We start with a 63-residue helical minibinder, modelled against a HIT family protein from Aestuariimicrobium. Everything said here about binding, poses and outcomes alike, comes from computed structures rather than from measurement.

The target's sequence: MSMEGCIFCRIVKGDVPAREVFRDDTAVAFLDLSPKSPGHTLVVPTTHTENLTSEPAGLALMADAVTTVARTITDRLGASGVTAQINSGAAAGQEVFHLHVHLIPRYQPGQSPRGGPDEMLTQLLGS

The starting binder's sequence: DFREVFEEAREIVRKYKDTLSKEEIIKKVKRLFEKRGILPSSFNYFIKVVLEKEGLEEWIKNQ

Structure prediction before any mutation:
Amino acid sequence: MSMEGCIFCRIVKGDVPAREVFRDDTAVAFLDLSPKSPGHTLVVPTTHTENLTSEPAGLALMADAVTTVARTITDRLGASGVTAQINSGAAAGQEVFHLHVHLIPRYQPGQSPRGGPDEMLTQLLGS
Amino acid sequence: DFREVFEEAREIVRKYKDTLSKEEIIKKVKRLFEKRGILPSSFNYFIKVVLEKEGLEEWIKNQ
Repeated sequence: MSMEGCIFCRIVKGDVPAREVFRDDTAVAFLDLSPKSPGHTLVVPTTHTENLTSEPAGLALMADAVTTVARTITDRLGASGVTAQINSGAAAGQEVFHLHVHLIPRYQPGQSPRGGPDEMLTQLLGS
Repeated sequence: DFREVFEEAREIVRKYKDTLSKEEIIKKVKRLFEKRGILPSSFNYFIKVVLEKEGLEEWIKNQ
């Protein structure tokens, strides 16, 4: 189910461009446009749900995708860890009301990958 | 549809980037979004997409 006027629904549909690193029937993942660290990625369910407590339970629907993207970040960007963060509701800082998991790579000092978002996309897509 | 809105927003940026302030351009794009039924929660993110596509990444960092 998609929602008219929702930007993340349109990214899922392919109507608005994003630097996509993962896509399947459950989720789309794409690089954040204001990354907190190199490779900061958003994972969104393909079904529109607003936040953690909304129906359908979007986190459950895309749990395998979240794990897969986090592993890809670790393996391909050399992250030592990944912070998974969900801001559920405006009081928690949610801006787009389509559930999304932030996957924020954490690097040891000096191990952050070099380059901008196009270089991050290339590395995450790999071969 | 969103593809039309996206292209119209890009045209606003291209038309005015050399003559209007960043703030004035963002106001014009938000008015377009209001008219075209974009959800208000999507405005800031959609603006970032437009600016990034127009090569104005420095404007994103100053939001």

The binder leans on the target mainly with its first and third helices. From the first, Phe2 lies against the target's Gly5, Cys6, Ile7, Arg10 and Val16, Arg3 forms a salt bridge with Asp15, and Phe6 rests on Pro17. The third lays Tyr45, Phe46 and Val49 across a hydrophobic surface that includes the target's Ile7, Phe8, Val16 and Leu33, while its Glu52 pairs with the target's Arg19. We change one binder residue at a time and compare each mutant with the baseline, the best design so far.

We begin with Tyr45Lys, and predicted affinity is far lower. The tyrosine, on the third helix, nestles among the target's Ile7, Phe8, Leu33 and Val96; with lysine, the binder cannot be placed reliably. A charged, flexible chain is probably a poor substitute for a ring in such greasy surroundings.

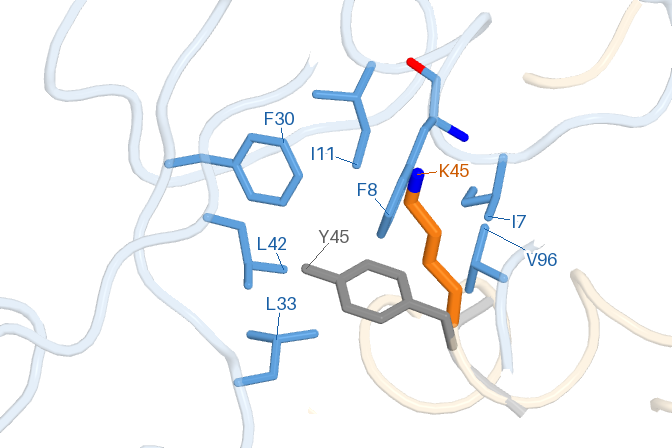
Tyr45Lys laid onto the earlier design's pose, with the old side chain gray, the new one orange, and target residues including Ile7, Phe8 and Leu33 blue. Dashes in these pictures mark polar contacts in a single prediction; the text follows the consensus of the predictions, so the two can differ.

Phe2Met is predicted to improve binding. Methionine keeps the target's Arg10 and reaches Glu4, giving up the ring's other contacts. Elsewhere, the binder's Tyr45 gains the target's Phe30, while its Leu39 loses Met3. Perhaps the flexible side chain lets the third helix settle better. Met2 enters the baseline.

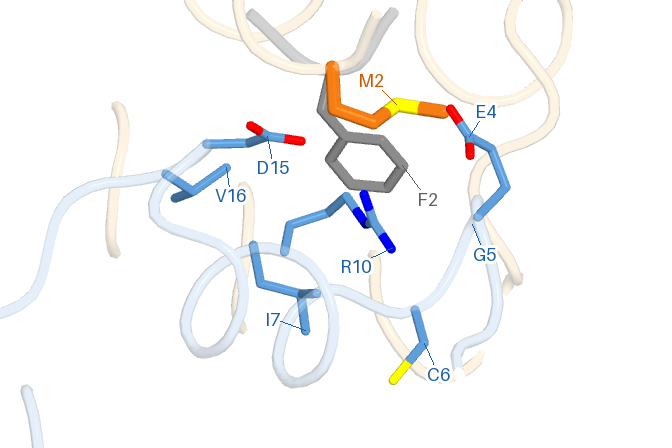
Phe2Met beside the target's Glu4, Gly5, Cys6, Ile7, Arg10 and Val16.

Next comes Asn44Leu, which ranks far lower. Either side chain at this third-helix position only grazes the target's Glu95, but the binder's Met2 loses Glu4 and its Tyr45 loses Phe30. The local contact does not explain the drop; a shift in how the binder sits might.

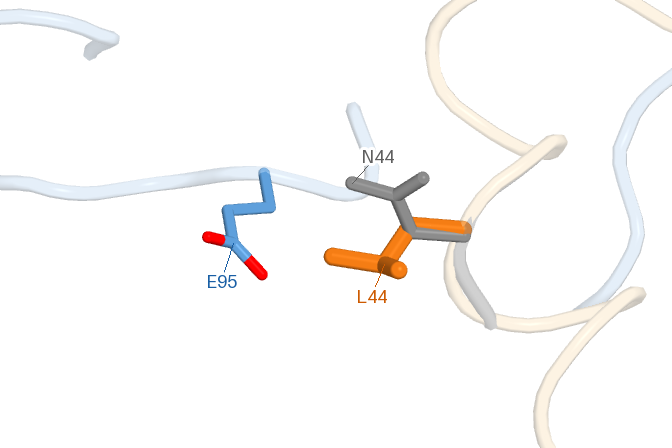
Asn44Leu near the target's Glu95.

Asp1Thr, at the binder's amino terminus, gives a much poorer predicted binder. Aspartate sits near the like charge of the target's Asp15, and threonine makes no lasting contact. Removing a repulsion might seem helpful, but the binder's Arg3 loses its salt bridge to Asp15, and its Tyr45 loses Phe30. The harm may therefore be indirect.

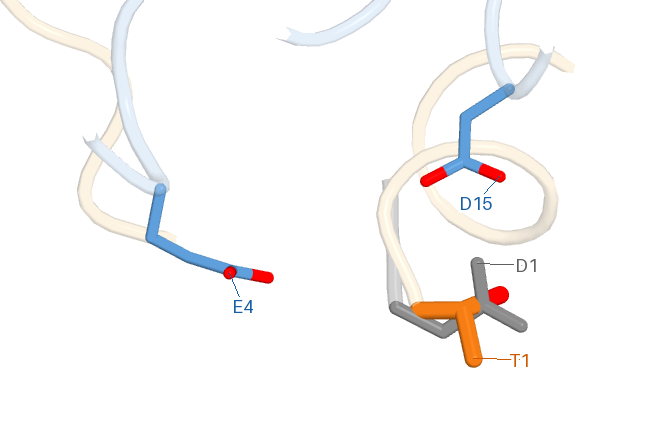
Asp1Thr with the target's Glu4 and Asp15.

With Glu52Asp, predicted affinity is higher. Both acids form the salt bridge with the target's Arg19 and touch Leu33, so the contacts do not distinguish them. One possibility is that the shorter chain gives up less freedom in making the pair. Asp52 joins Met2 in the baseline.

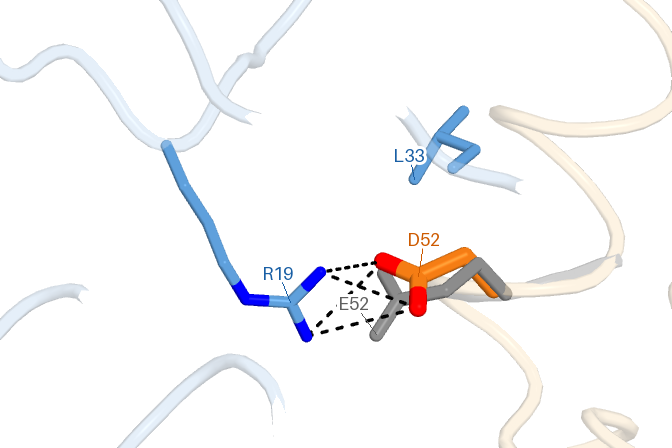
Glu52Asp facing the target's Arg19 and Leu33.

Phe6Tyr leaves predicted affinity about the same. Both rings rest on the target's Pro17, a familiar pairing of an aromatic face with proline, and the hydroxyl appears to add nothing. We keep phenylalanine.

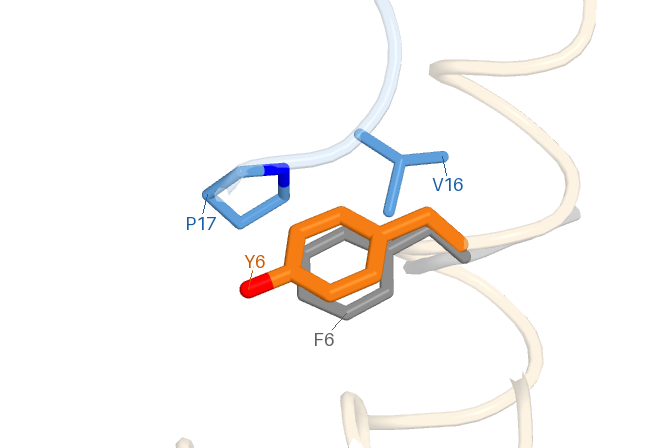
Phe6Tyr beside the target's Val16 and Pro17.

At the same position, Phe6Arg is predicted to impair binding severely. With the ring gone from the target's Pro17, no dependable pose emerges. Arginine has a flat group too, but its charge presumably suits this nonpolar spot badly.

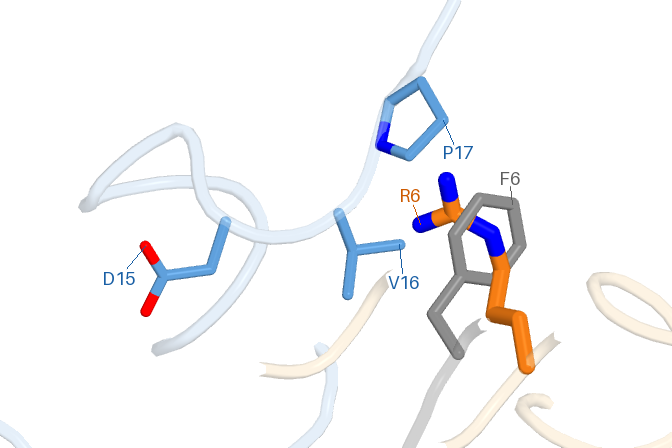
Phe6Arg with the target's Asp15, Val16 and Pro17.

Asp52Gly is expected to be a far weaker binder. Glycine has no side chain to meet the target's Arg19 or Leu33, and the pose becomes uncertain. The missing salt bridge is a likely cause, though glycine can also loosen a helix.

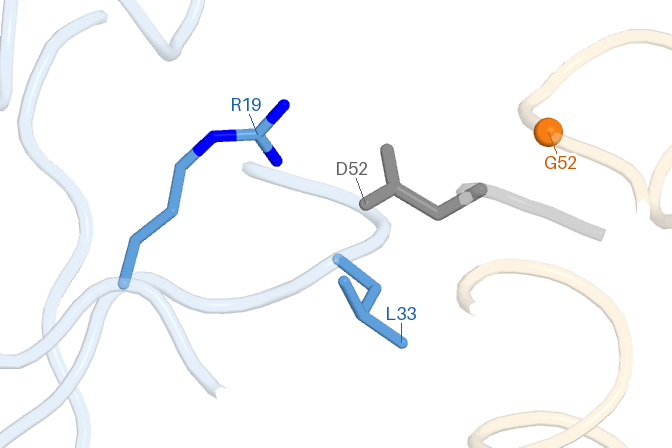
Asp52Gly by the target's Arg19 and Leu33.

Back on the first helix, Phe6Asp ranks much lower. Aspartate scarcely reaches the target's Pro17, which the binder's Lys53 now contacts. Meanwhile, the binder's Met2 leaves Glu4 and its Arg3 leaves Asp15. This suggests that the ring helps hold that end of the helix against the target.

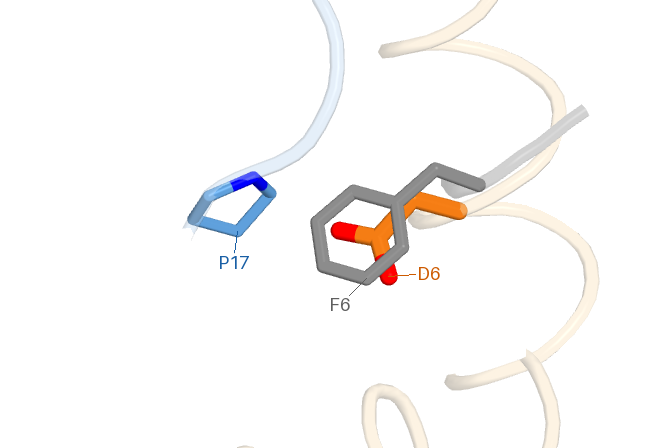
Phe6Asp next to the target's Pro17.

For Val49Asp, predicted affinity falls sharply. Valine tucks between the target's Val16, Pro17 and Leu33, whereas the mutant has no convincing placement. Burying a carboxylate there would mean stripping away its water with no partner to compensate, which probably accounts for the result.

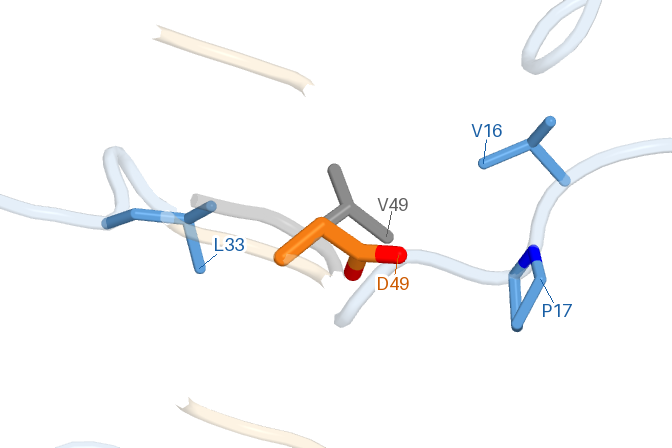
Val49Asp among the target's Val16, Pro17 and Leu33.

Arg3Ser makes a far poorer predicted binder. Arginine lies along the target's Asp15 and pairs with its charge; serine is short and neutral, and the modelled complex becomes unreliable. That salt bridge looks like an anchor for the first helix.

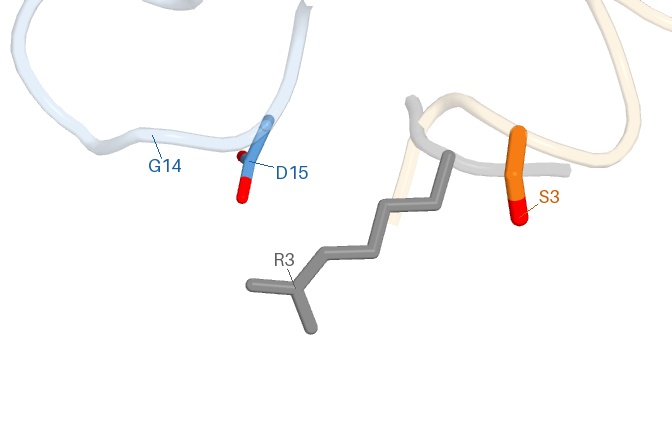
Arg3Ser near the target's Gly14 and Asp15.

Ile38Val, in the loop before the third helix, ranks higher. The replacement trims a single carbon, and both residues merely brush the target's Gly5, so the contacts offer no explanation. Val38 is carried forward with Met2 and Asp52.

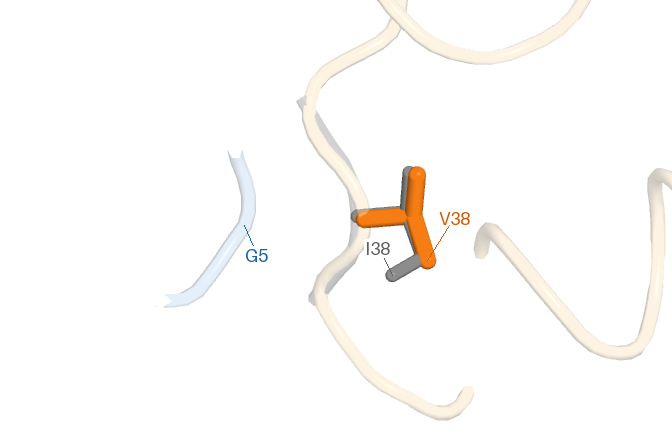
Ile38Val beside the target's Gly5.

On the second helix, Glu34Lys makes no real difference to predicted binding. Neither residue engages the target consistently, which is probably why reversing the charge is tolerated. The baseline keeps glutamate.

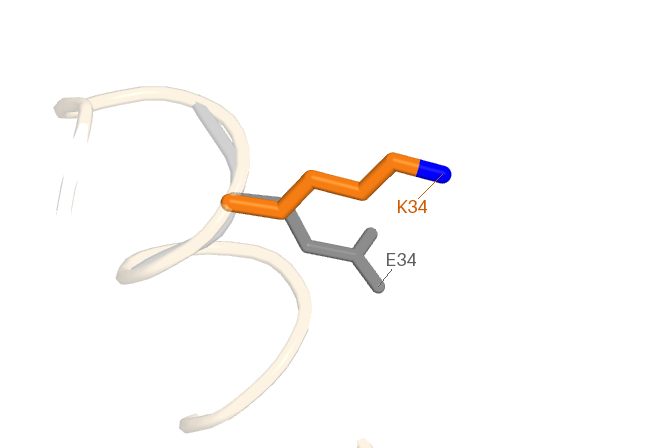
Glu34Lys, with no target residue close enough to draw.

The opposite reversal, Arg31Glu, ranks about level with the baseline. This second-helix position also stays clear of the target before and after, and we leave it as arginine.

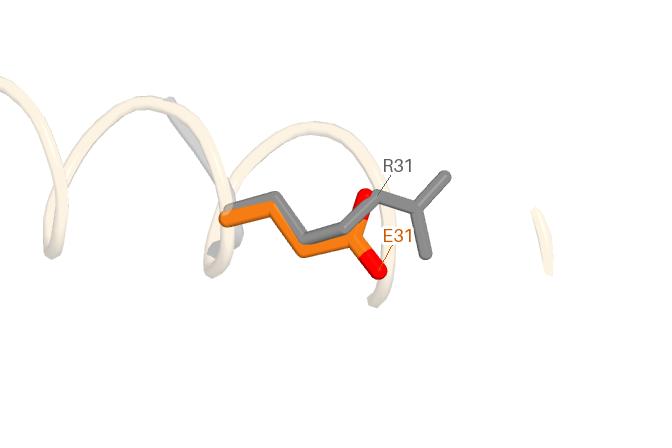
Arg31Glu, with no part of the target near enough to show.

Returning to the amino terminus with Asp1Ser, we find predicted affinity essentially unchanged. In the present baseline, aspartate just skims the target's Glu4, and serine does likewise. Losing the charge is thus unlikely to explain the threonine result by itself; threonine's branched shape may matter, though it was tried on an earlier baseline. Asp1 stays.

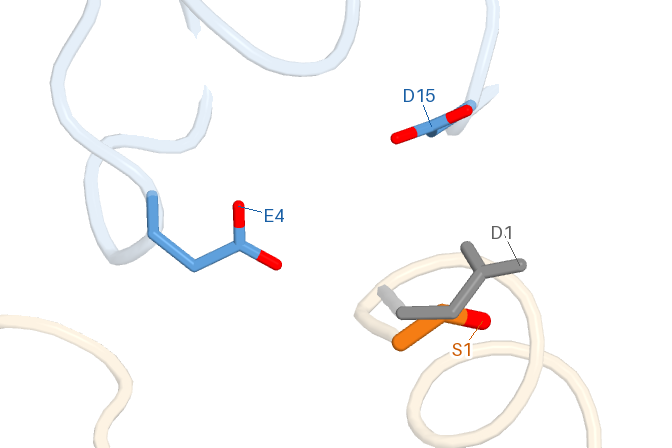
Asp1Ser with the target's Glu4 and Asp15.

Tyr45Glu is predicted to impair binding greatly. By now the tyrosine touches the target's Ile7, Phe8, Phe30, Leu33, Leu42 and Val96. Glutamate retains Ile7, Phe8 and Val96 but loses the rest. Taken with the lysine mutant, this suggests a pocket that needs a large ring and accepts neither charge.

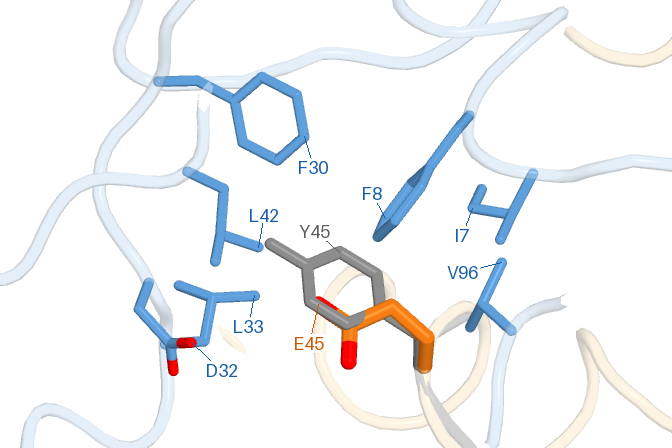
Tyr45Glu amid the target's Ile7, Phe8, Phe30, Leu33, Leu42 and Val96.

Asp52Phe is expected to be a much weaker binder. Phenylalanine still touches the target's Leu33, but the Arg19 salt bridge is gone, and the binder's Tyr45 slips off the target's Leu42. Since both glycine and phenylalanine fall far behind, the negative charge seems to matter more than bulk.

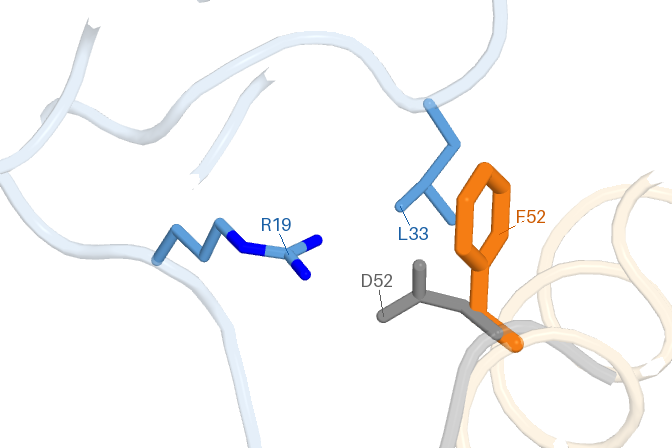
Asp52Phe facing the target's Arg19 and Leu33.

With Phe46Lys, predicted affinity is far lower. The ring, on the third helix, covers the target's Ile7 and Val16, and without it the binder finds no trustworthy position. Once again, the likely problem is a charge placed against a hydrophobic surface.

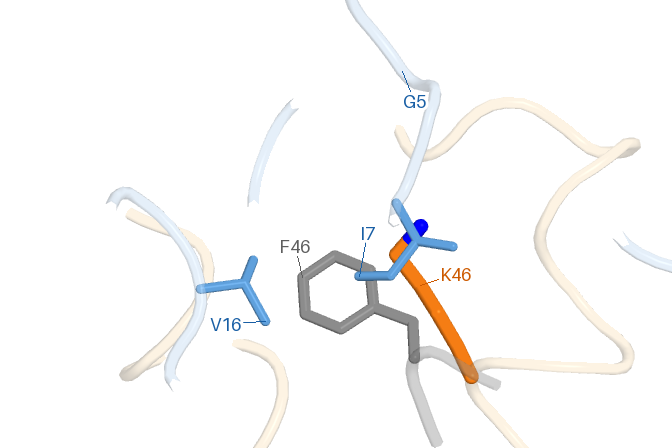
Phe46Lys by the target's Gly5, Ile7 and Val16.

Phe6Asn ranks far below the baseline. The ring that rests on the target's Pro17 gives way to a small amide, and the pose is left in doubt. Asparagine is neutral, so charge alone cannot explain the losses here; what the three disfavored residues share is polarity and the lack of an aromatic ring.

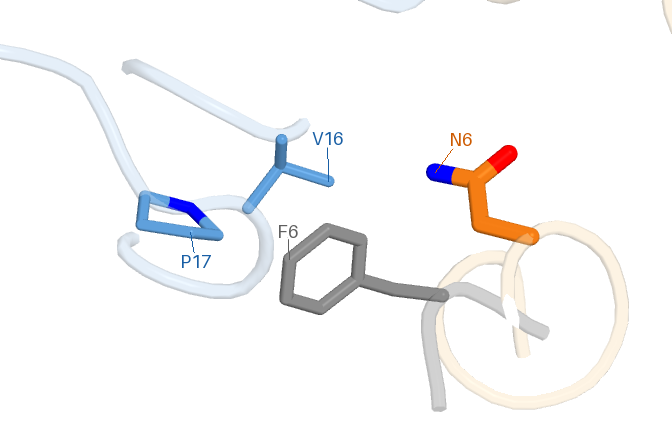
Phe6Asn beside the target's Val16 and Pro17.

The best design overall carries Phe2Met, Ile38Val and Glu52Asp. It is a far better predicted binder than the starting design, and its interface is modelled with confidence.

Its sequence: DMREVFEEAREIVRKYKDTLSKEEIIKKVKRLFEKRGVLPSSFNYFIKVVLDKEGLEEWIKNQ

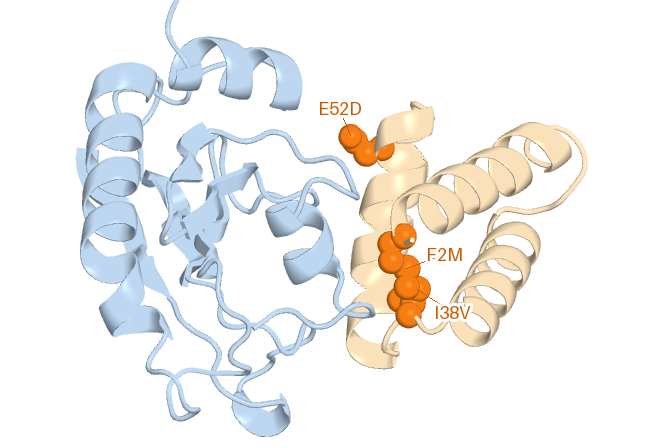
The final complex, with the target pale blue, the binder pale orange, and the side chains that differ from the start as orange spheres.

So what does this target want? The predictions favor a hydrophobic center supplied by the binder's third helix: Tyr45 in the pocket around the target's Ile7, Phe8, Phe30 and Leu33, Phe46 over Ile7 and Val16, and Val49 between Val16, Pro17 and Leu33. Binder position 6 should add an aromatic ring, phenylalanine or tyrosine, against Pro17. Flanking these, the predictions favor two salt bridges: the binder's Arg3 to the target's Asp15, and an acid at binder position 52, preferably aspartate, to Arg19.

The final model also has hydrogen bonds from the binder's Leu39 backbone to the target's Gly5, from its Ser42 to the Ile7 backbone, and from its Lys48 to Ser34, although no mutant tests them. At the edges, methionine is favored over phenylalanine at binder position 2 and valine over isoleucine at 38, while 31 and 34 each tolerate a charge reversal. What the predictions disfavor is charge in the hydrophobic center, a polar side chain in place of the ring at position 6, and the loss of either salt bridge. They also warn against threonine at position 1 and leucine at 44, a reminder that a residue hardly touching the target can still matter.